Biochemist: This site on a DUF4892 domain-containing protein from Alphaproteobacteria mixes greasy helical leucines with aspartates, a glutamate and arginines. How does a nanobody cover the nonpolar surface without burying charges unpaired?

The target sequence is: MLLLVLFGAAQAMAASPPRLLSDLDIPLMPGFVEEGDSRVVFDTPQGRIIEVRAMGQQNRQKTLDYYRLLLPSLGWRRIADKSADCGAFCLMARREAEILKLTVTEIKQPRHKTLIYFSVNPE

The starting nanobody is: QVQLQESGGGLVQPGGSLRLSCAASGFTSNVLAMSWVRQAPGEGREWVSAIGVRSGRIYYADSVKGRFTIARDNVKNTLYLLMDSLKSDDTAVYYCARLDIPPDGGGFEIIWGQGTQVTVSS

The two are predicted to dock like this:
């Protein structure tokens, strides 16, 4: 079924379909775009490895909260980071045999930006 | 009014089968994924299966993989869960859920059905 995306009063922001990060079935938070040339995909005997970055203007806590609330509905279950390299503004989750690590950072210069780093690795 | 309506639950013996249906009614917005979630007595909700509406990719919880099959009929806008080889541990209320991304940029919305009871008992 093809979904129609219709817009009302927001003429400057023409209706656009939800954006998905390739191969992840994870939407981009509104206001973010995938950073060009950041996507890396490897197929290994144990599973796939995917790394990609997205860039936007949203507050990093809001950005983390968006995914923290969204990911369980897509089957991702939060897990502890046993390697201790997932600090503040980071989350790890498992779906089937895949481990997702999501990190949100801020860049202040030359202008404030928020980066999301998505990493999927086989368990 | 309820936008999702589950049906097909019931009492079944171990080893039996059931087919759950989830029909959407009312208005449709931009749907990203549909899923089944269950809640056993005295426990929290457990995600069971999902389908990405645009990608068609299907995901299962380890506890049901190989026994349950999720399917979607895009023409009827109906989600199904075919449950085979049922075990007593599958006893739960089963909910259909839909993840929407509204076009007005408000974030996301999870729409839940009312649930249908599945009881596996000899």
């Amino acid at each position: 079924m093809l979904l129609l995306v219709l817009f009302g009063a927001a003429q400057a922001m023409a209706a656009s379909p939800p954006r998905l990060l390739s191969d992840l079935d994870i939407p981009l938070m509104p206001g973010f775009v995938e950073e060009g040339d950041s996507r890396v995909v490897f197929d290994t005997p144990q599973g796939r490895i995917i790394e990609v970055r997205a860039m936007g203007q949203q507050n990093r806590q809001k950005t983390l909260d968006y995914y923290r609330l969204l990911l369980p509905s897509l089957g991702w279950r939060r897990i502890a980071d046993k390697s201790a390299d997932c600090g503040a503004f980071c989350l790890m989750a498992r779906r089937e045999a895949e481990i997702l690590k999501l990190t949100v950072t801020e860049i202040k210069q030359p202008r404030h930006k928020t980066l999301i780093y998505f990493s999927v690795n086989p368990e | 009014q309820v936008q999702l309506q589950e049906s097909g639950g019931g009492l079944v013996q171990p080893g039996g089968s059931l087919r759950l249906s989830c029909a959407a009614s009312g208005f449709t917005s931009n749907v990203l994924a549909m899923s089944w979630v269950r809640q056993a007595p005295g426990e929290g909700r457990e995600w069971v299966s999902a389908i990405g509406v645009r990608s068609g990719r299907i995901y299962y919880a380890d506890s049901v993989k190989g026994r349950f099959t999720i399917a979607r009929d895009n023409v009827k806008n109906t989600l199904y869960l075919l449950m085979d080889s049922l075990k007593s541990d599958d006893t739960a209320v089963y909910y259909c859920a839909r993840l929407d991304i509204p076009p007005d940029g408000g974030g996301f919305e999870i729409i839940w059905g009312q649930g249908t009871q599945v009881t596996v008992s000899s």

Structural biologist: We can explore that through mutants, numbering each chain sequentially, without an antibody scheme. All structures and binding effects here are computed predictions, not laboratory measurements.

Biochemist: What happens with threonine in place of the binder's Arg57?

Structural biologist: This CDR2 arginine lies against target Asp23, forming a salt bridge and a hydrogen bond to its backbone, though it also sits near the target's positive Arg48. The mutation brings a large predicted loss. No reliable pose emerges, but threonine is plausibly too short to reach Asp23.

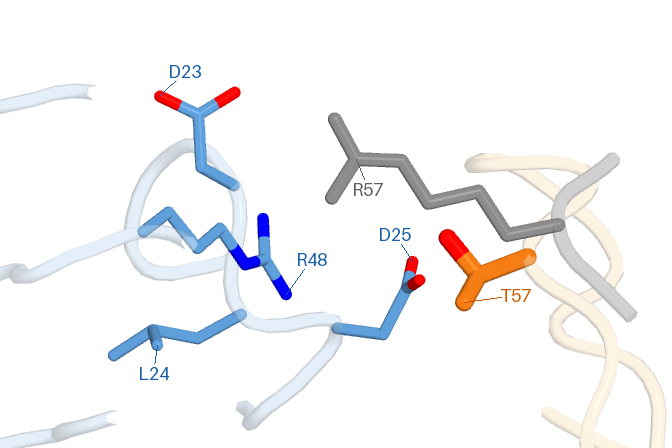
Threonine (orange) in place of Arg57 (gray), overlaid on the earlier pose, with target Asp23, Leu24, Asp25 and Arg48 in blue. The close-ups each come from a single predicted structure, whose polar contacts are dashed; the description keeps to bonds found in a majority of the models.

Biochemist: And isoleucine in place of Leu99, with leucine in place of Phe108?

Structural biologist: Both are in CDR3, where Leu99 touches target Leu70 and Leu74, and Phe108 rests on target Tyr66, Leu69 and Leu70. The pair is expected to reduce affinity. The new contacts are uncertain. Losing the broad ring may leave the helix poorly covered, but this mutant alone cannot separate the mutations.

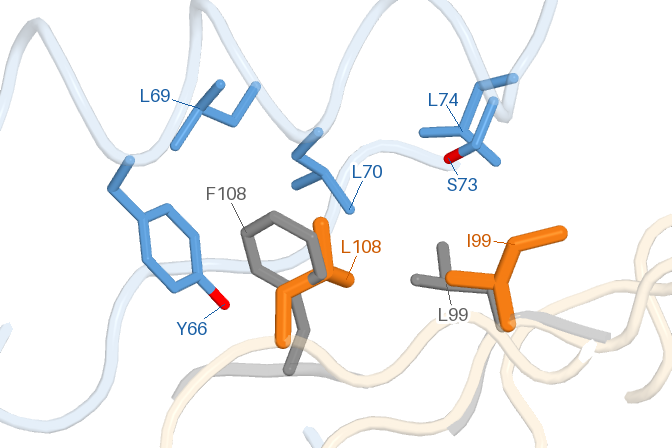
Isoleucine in place of Leu99 and leucine in place of Phe108, overlaid on the earlier pose beside target Tyr66, Leu69, Leu70 and Leu74.

Biochemist: What about serine in place of Arg57, the partner of target Asp23?

Structural biologist: That is expected to hurt badly, and the binder has no dependable placement. Serine can form hydrogen bonds, but probably not across the distance arginine spans.

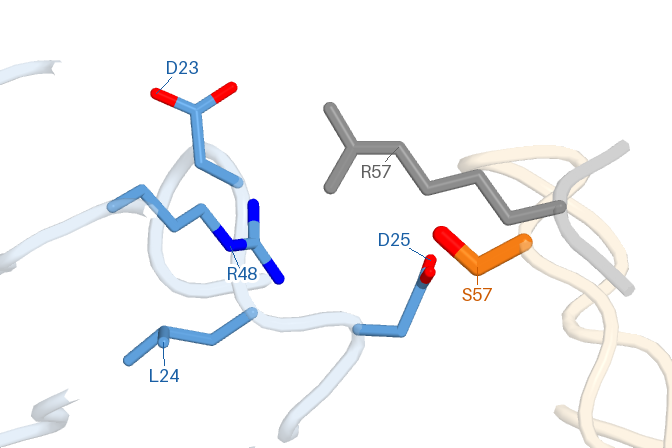
Serine in place of Arg57, superimposed on the earlier pose near target Asp23 and Arg48.

Biochemist: How does histidine in place of Ile110 fare?

Structural biologist: Ile110, in CDR3, leans on target Ser73. The predicted loss is large, with no trustworthy pose. A flat, polar ring may fit poorly where an aliphatic side chain meets the helix.

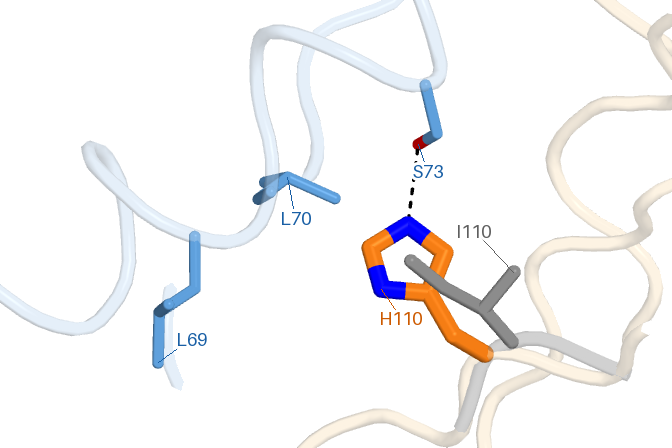
Histidine in place of Ile110, with target Leu69, Leu70 and Ser73.

Biochemist: Over in CDR1, what of tyrosine in place of Leu32?

Structural biologist: Leu32 nestles against target Leu20 and Pro27. Tyrosine is expected to reduce affinity. Its contacts are unresolved, though the larger ring and its hydroxyl could be awkward on that nonpolar patch.

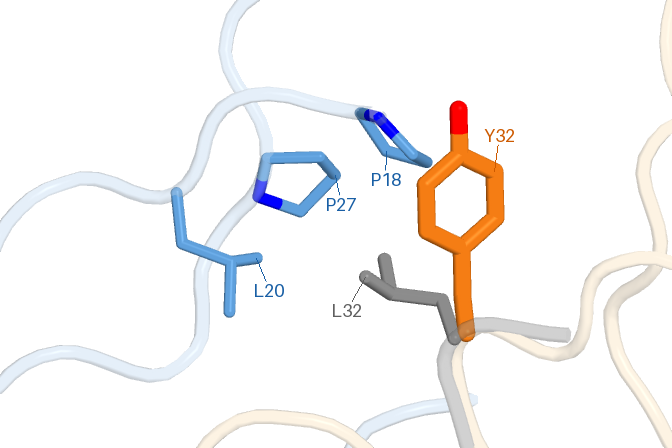
Tyrosine in place of Leu32, laid over the earlier pose with target Pro18, Leu20 and Pro27.

Biochemist: Suppose glutamine stands in place of Arg57, opposite target Asp23?

Structural biologist: A large predicted loss follows, leaving the pose in doubt. Glutamine is longer than serine or threonine and can donate hydrogen bonds, so moderate length and polarity seem insufficient.

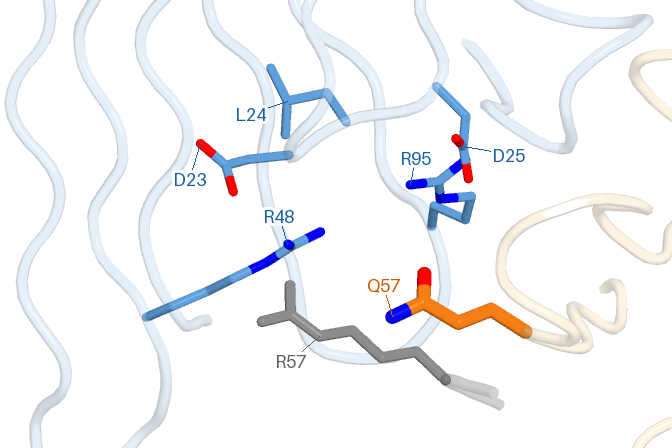
Glutamine in place of Arg57, with target Asp23, Asp25, Arg48 and Arg95.

Biochemist: And lysine in place of Arg57, facing that same aspartate?

Structural biologist: It is expected to reduce affinity sharply, and no convincing pose appears. Positive charge alone apparently falls short. Arginine's flat guanidinium group may offer a reach and hydrogen-bonding geometry that these replacements all lack.

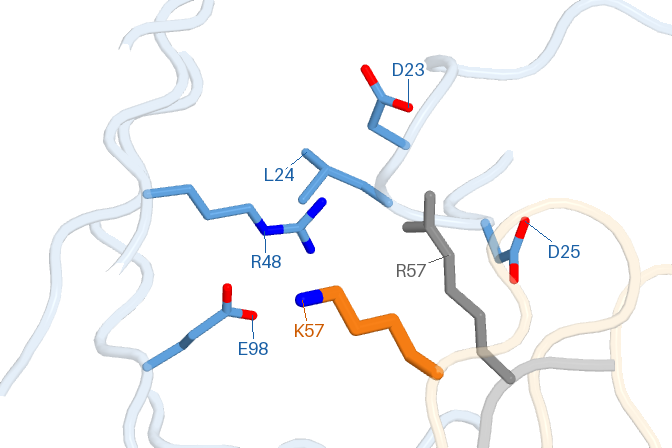
Lysine in place of Arg57, with target Asp23, Asp25, Arg48 and Glu98.

Biochemist: What about isoleucine in place of Val31, together with threonine in place of Arg57?

Structural biologist: Val31, in CDR1, has no lasting target contact, while Arg57 engages target Asp23. This mutant is expected to hurt greatly and cannot be placed reliably. The threonine does similar damage alone, so it probably suffices as an explanation, and isoleucine offers no evident rescue.

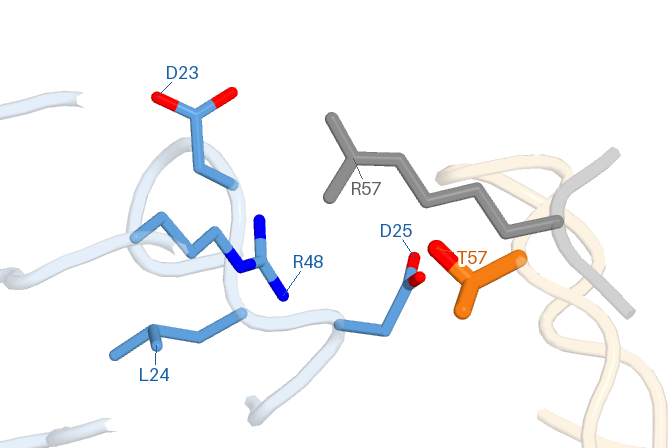
Threonine in place of Arg57 in the double mutant, overlaid on the earlier pose near target Asp23 and Arg48.

Biochemist: How about isoleucine in place of Leu32 and phenylalanine in place of Pro103?

Structural biologist: Leu32 touches target Leu20 and Pro27, whereas Pro103 in CDR3 has no consistent partner. Predicted binding is about unchanged, so the starting sequence remains the best design so far. Ile32 keeps the leucine's contacts and Phe103 reaches target Pro17 and Pro18, but binder Arg57 loses its salt bridge to Asp23. The changes may cancel, or that bridge may be only part of arginine's value.

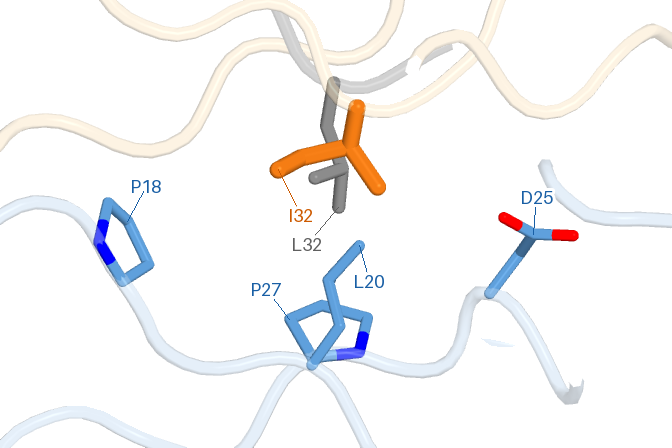
Isoleucine in place of Leu32, with target Pro18, Leu20, Asp25 and Pro27.

Biochemist: What does tryptophan in place of Val31 do?

Structural biologist: The valine makes no regular contact with the target. Tryptophan gives a large predicted loss and no settled pose. The contacts do not explain this, though such bulk might disturb the loop or crowd the target.

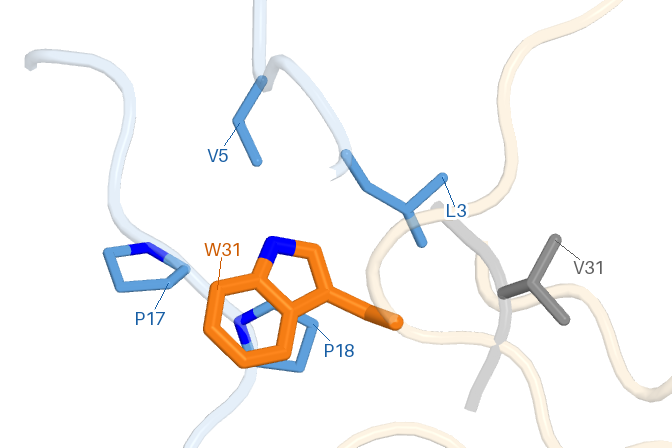
Tryptophan in place of Val31, superimposed on the earlier pose with target Leu3, Val5, Pro17 and Pro18.

Biochemist: And histidine in place of Leu99, plus isoleucine in place of Pro103?

Structural biologist: Leu99 sits against target Leu70 and Leu74, and Pro103 lacks a stable contact. Together the mutations are expected to hurt severely, and the binding geometry is unclear. Histidine may be too polar for those leucines, or removing proline may loosen CDR3; neither effect is isolated.

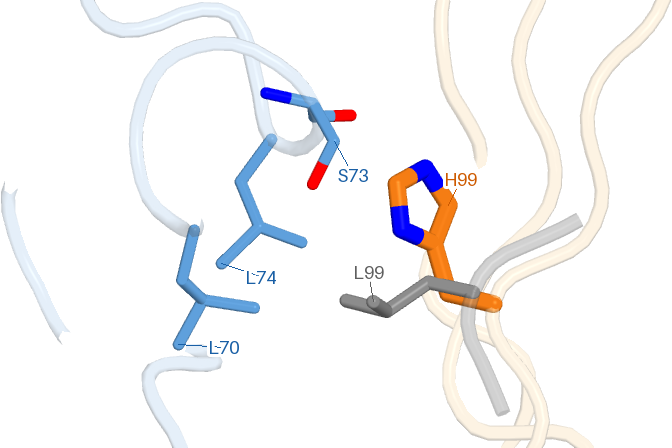
Histidine in place of Leu99, laid over the earlier pose beside target Leu70, Ser73 and Leu74.

Biochemist: What about asparagine in place of Tyr59?

Structural biologist: This CDR2 tyrosine hydrogen-bonds to target Asp25 and lies along target Arg95 and Glu96. The result is a large predicted loss, without a credible pose. Asparagine probably cannot supply both the ring's packing surface and the hydroxyl's reach.

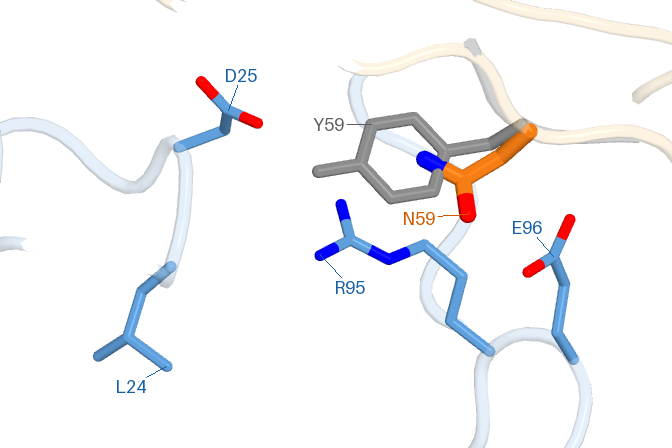
Asparagine in place of Tyr59, overlaid on the earlier pose with target Asp25, Arg95 and Glu96.

Biochemist: What happens with isoleucine in place of Leu99 on its own?

Structural biologist: The leucine, as before, contacts target Leu70 and Leu74. This mutation is expected to enhance affinity, and the mutant becomes the best design so far. Ile99 now rests on target Ser73, the pose shifts, and binder Arg54 loses its hydrogen bond to the backbone of target Pro18. Branching closer to the backbone may seat the binder better against the helix. In hindsight, leucine in place of Phe108 looks responsible for the earlier pair's predicted loss.

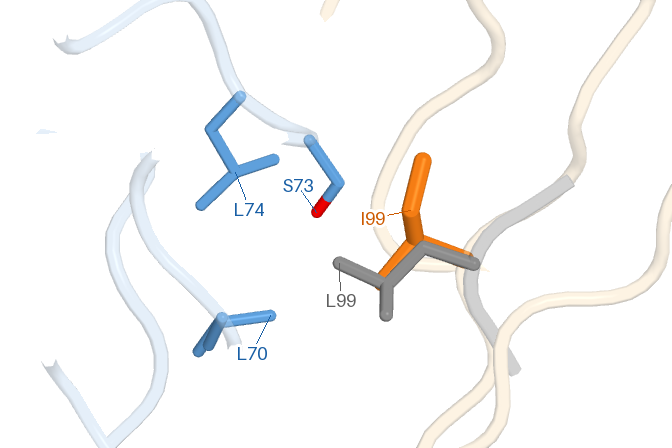
Isoleucine in place of Leu99, with target Leu70, Ser73 and Leu74.

Biochemist: Keeping Ile99, what of threonine in place of Ser55 and asparagine in place of Gly107?

Structural biologist: Ser55 in CDR2 hydrogen-bonds to target Asp25, and Gly107 in CDR3 grazes target Pro30 and Tyr66. The pair gives a predicted gain, so both join the best design so far. Thr55 keeps the hydrogen bond and adds packing against Asp25, while Asn107 only brushes Tyr66. Binder Leu32 trades target Leu20 for Asp25, and binder Ile101 leaves target Pro18. A snugger fit around Asp25 is a plausible reason, but neither mutation can take the credit alone.

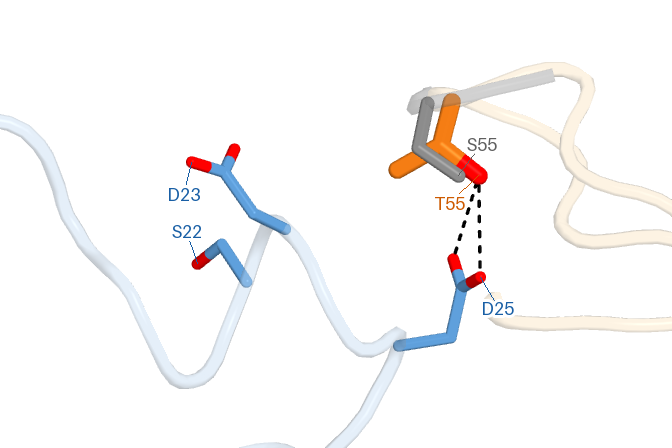
Threonine in place of Ser55, with target Ser22, Asp23 and Asp25.

Biochemist: On that background, how do isoleucine in place of Tyr59 and valine in place of Gly105 fare?

Structural biologist: Tyr59 now hydrogen-bonds to target Asp25 and Arg95 while lying against Arg95 and Glu96. Gly105, in CDR3, skims target Pro30. The combination is expected to reduce affinity greatly, and its pose is unresolved. Losing the tyrosine is the likelier cause, given the asparagine mutant at that position, though valine may contribute.

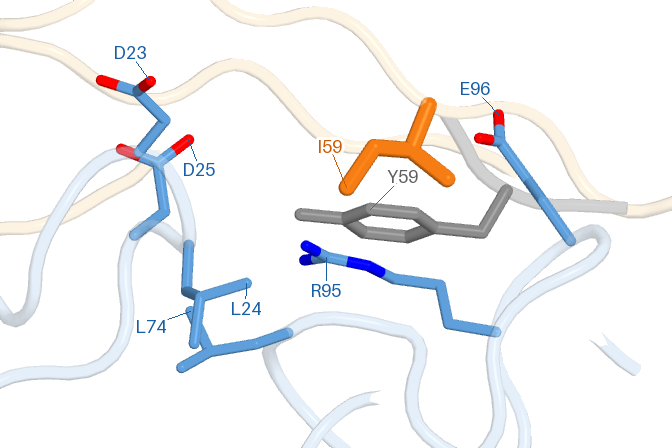
Isoleucine in place of Tyr59, with target Asp25, Leu74, Arg95 and Glu96.

Biochemist: And glutamate in place of Gly105, at the fringe of target Pro30?

Structural biologist: Predicted affinity holds roughly level, and the glycine stays. Glu105 still only grazes Pro30, so this position probably has room for it without offering a partner. Hydrogen bonds appear from binder Arg54 to target Ser22 and from binder Tyr59 to the backbone of target Leu24, with no clear benefit.

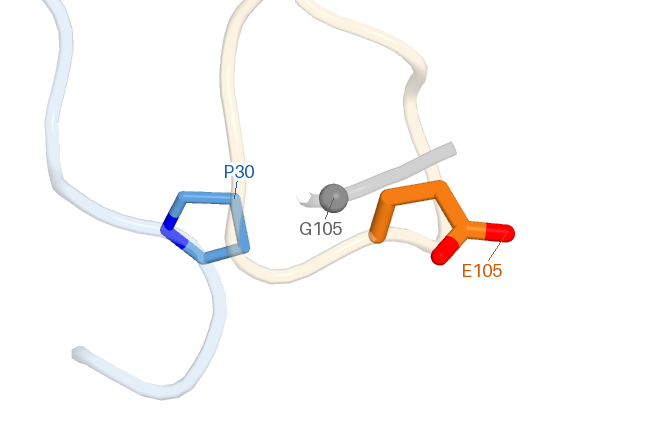
Glutamate in place of Gly105, with target Pro30.

Biochemist: What about isoleucine in place of Arg57 and valine in place of Ile99?

Structural biologist: In the best design so far, Arg57 lies near target Arg48 without its original Asp23 contacts, and Ile99 touches target Ser73. The predicted loss is large, with no reliable placement. That echoes the other Arg57 mutants, although the arginine's present contacts do not explain it. The shorter valine might also weaken packing on the helix.

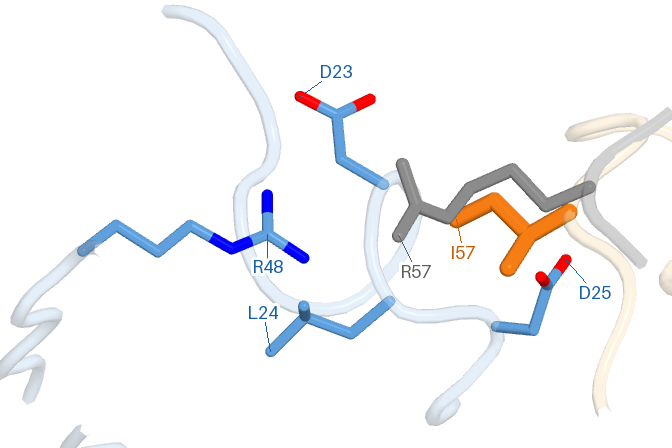
Isoleucine in place of Arg57, superimposed on the earlier pose near target Asp23, Asp25 and Arg48.

Biochemist: Which design comes out best overall?

Structural biologist: The one with threonine in place of Ser55, isoleucine in place of Leu99 and asparagine in place of Gly107. It shows a large predicted gain over the start, with moderate confidence in the modelled interface.

Its sequence is: QVQLQESGGGLVQPGGSLRLSCAASGFTSNVLAMSWVRQAPGEGREWVSAIGVRTGRIYYADSVKGRFTIARDNVKNTLYLLMDSLKSDDTAVYYCARIDIPPDGGNFEIIWGQGTQVTVSS

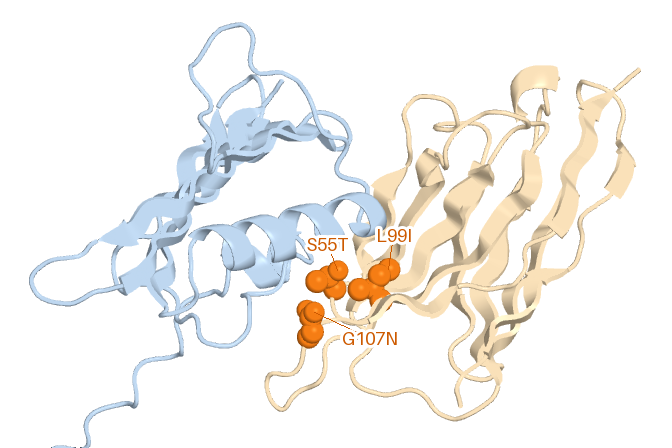
The whole final complex, with the target pale blue, the binder pale orange and side chains that differ from the start as orange spheres.

Biochemist: So what does this target want from a binder?

Structural biologist: Along the target's helical surface, the predictions favor nonpolar side chains of particular shapes: aromatic Phe108 against target Tyr66, Leu69 and Leu70, and branched Ile99 against target Ser73. The binder's aliphatic Leu32 and Ile101 cover target Pro27, while framework Trp47 meets target Leu74 and Gly75.

On the polar side, they favor hydroxyl groups around target Asp25, supplied by Thr55 and by Tyr59, whose ring also lies along target Arg95 and Glu96. Framework Asp62 pairs with target Arg94, and the backbone of binder Tyr60 bonds to Glu96, though no mutant probes the framework. Arginine is preferred at binder position 57, even though its final contacts do not show why.

The predictions argue against replacing the binder's Arg57 or Tyr59, shrinking Phe108, putting bulky aromatics at 31 or 32, or introducing histidine at 110 and possibly 99. They favor small adjustments of shape that preserve each contact's chemistry.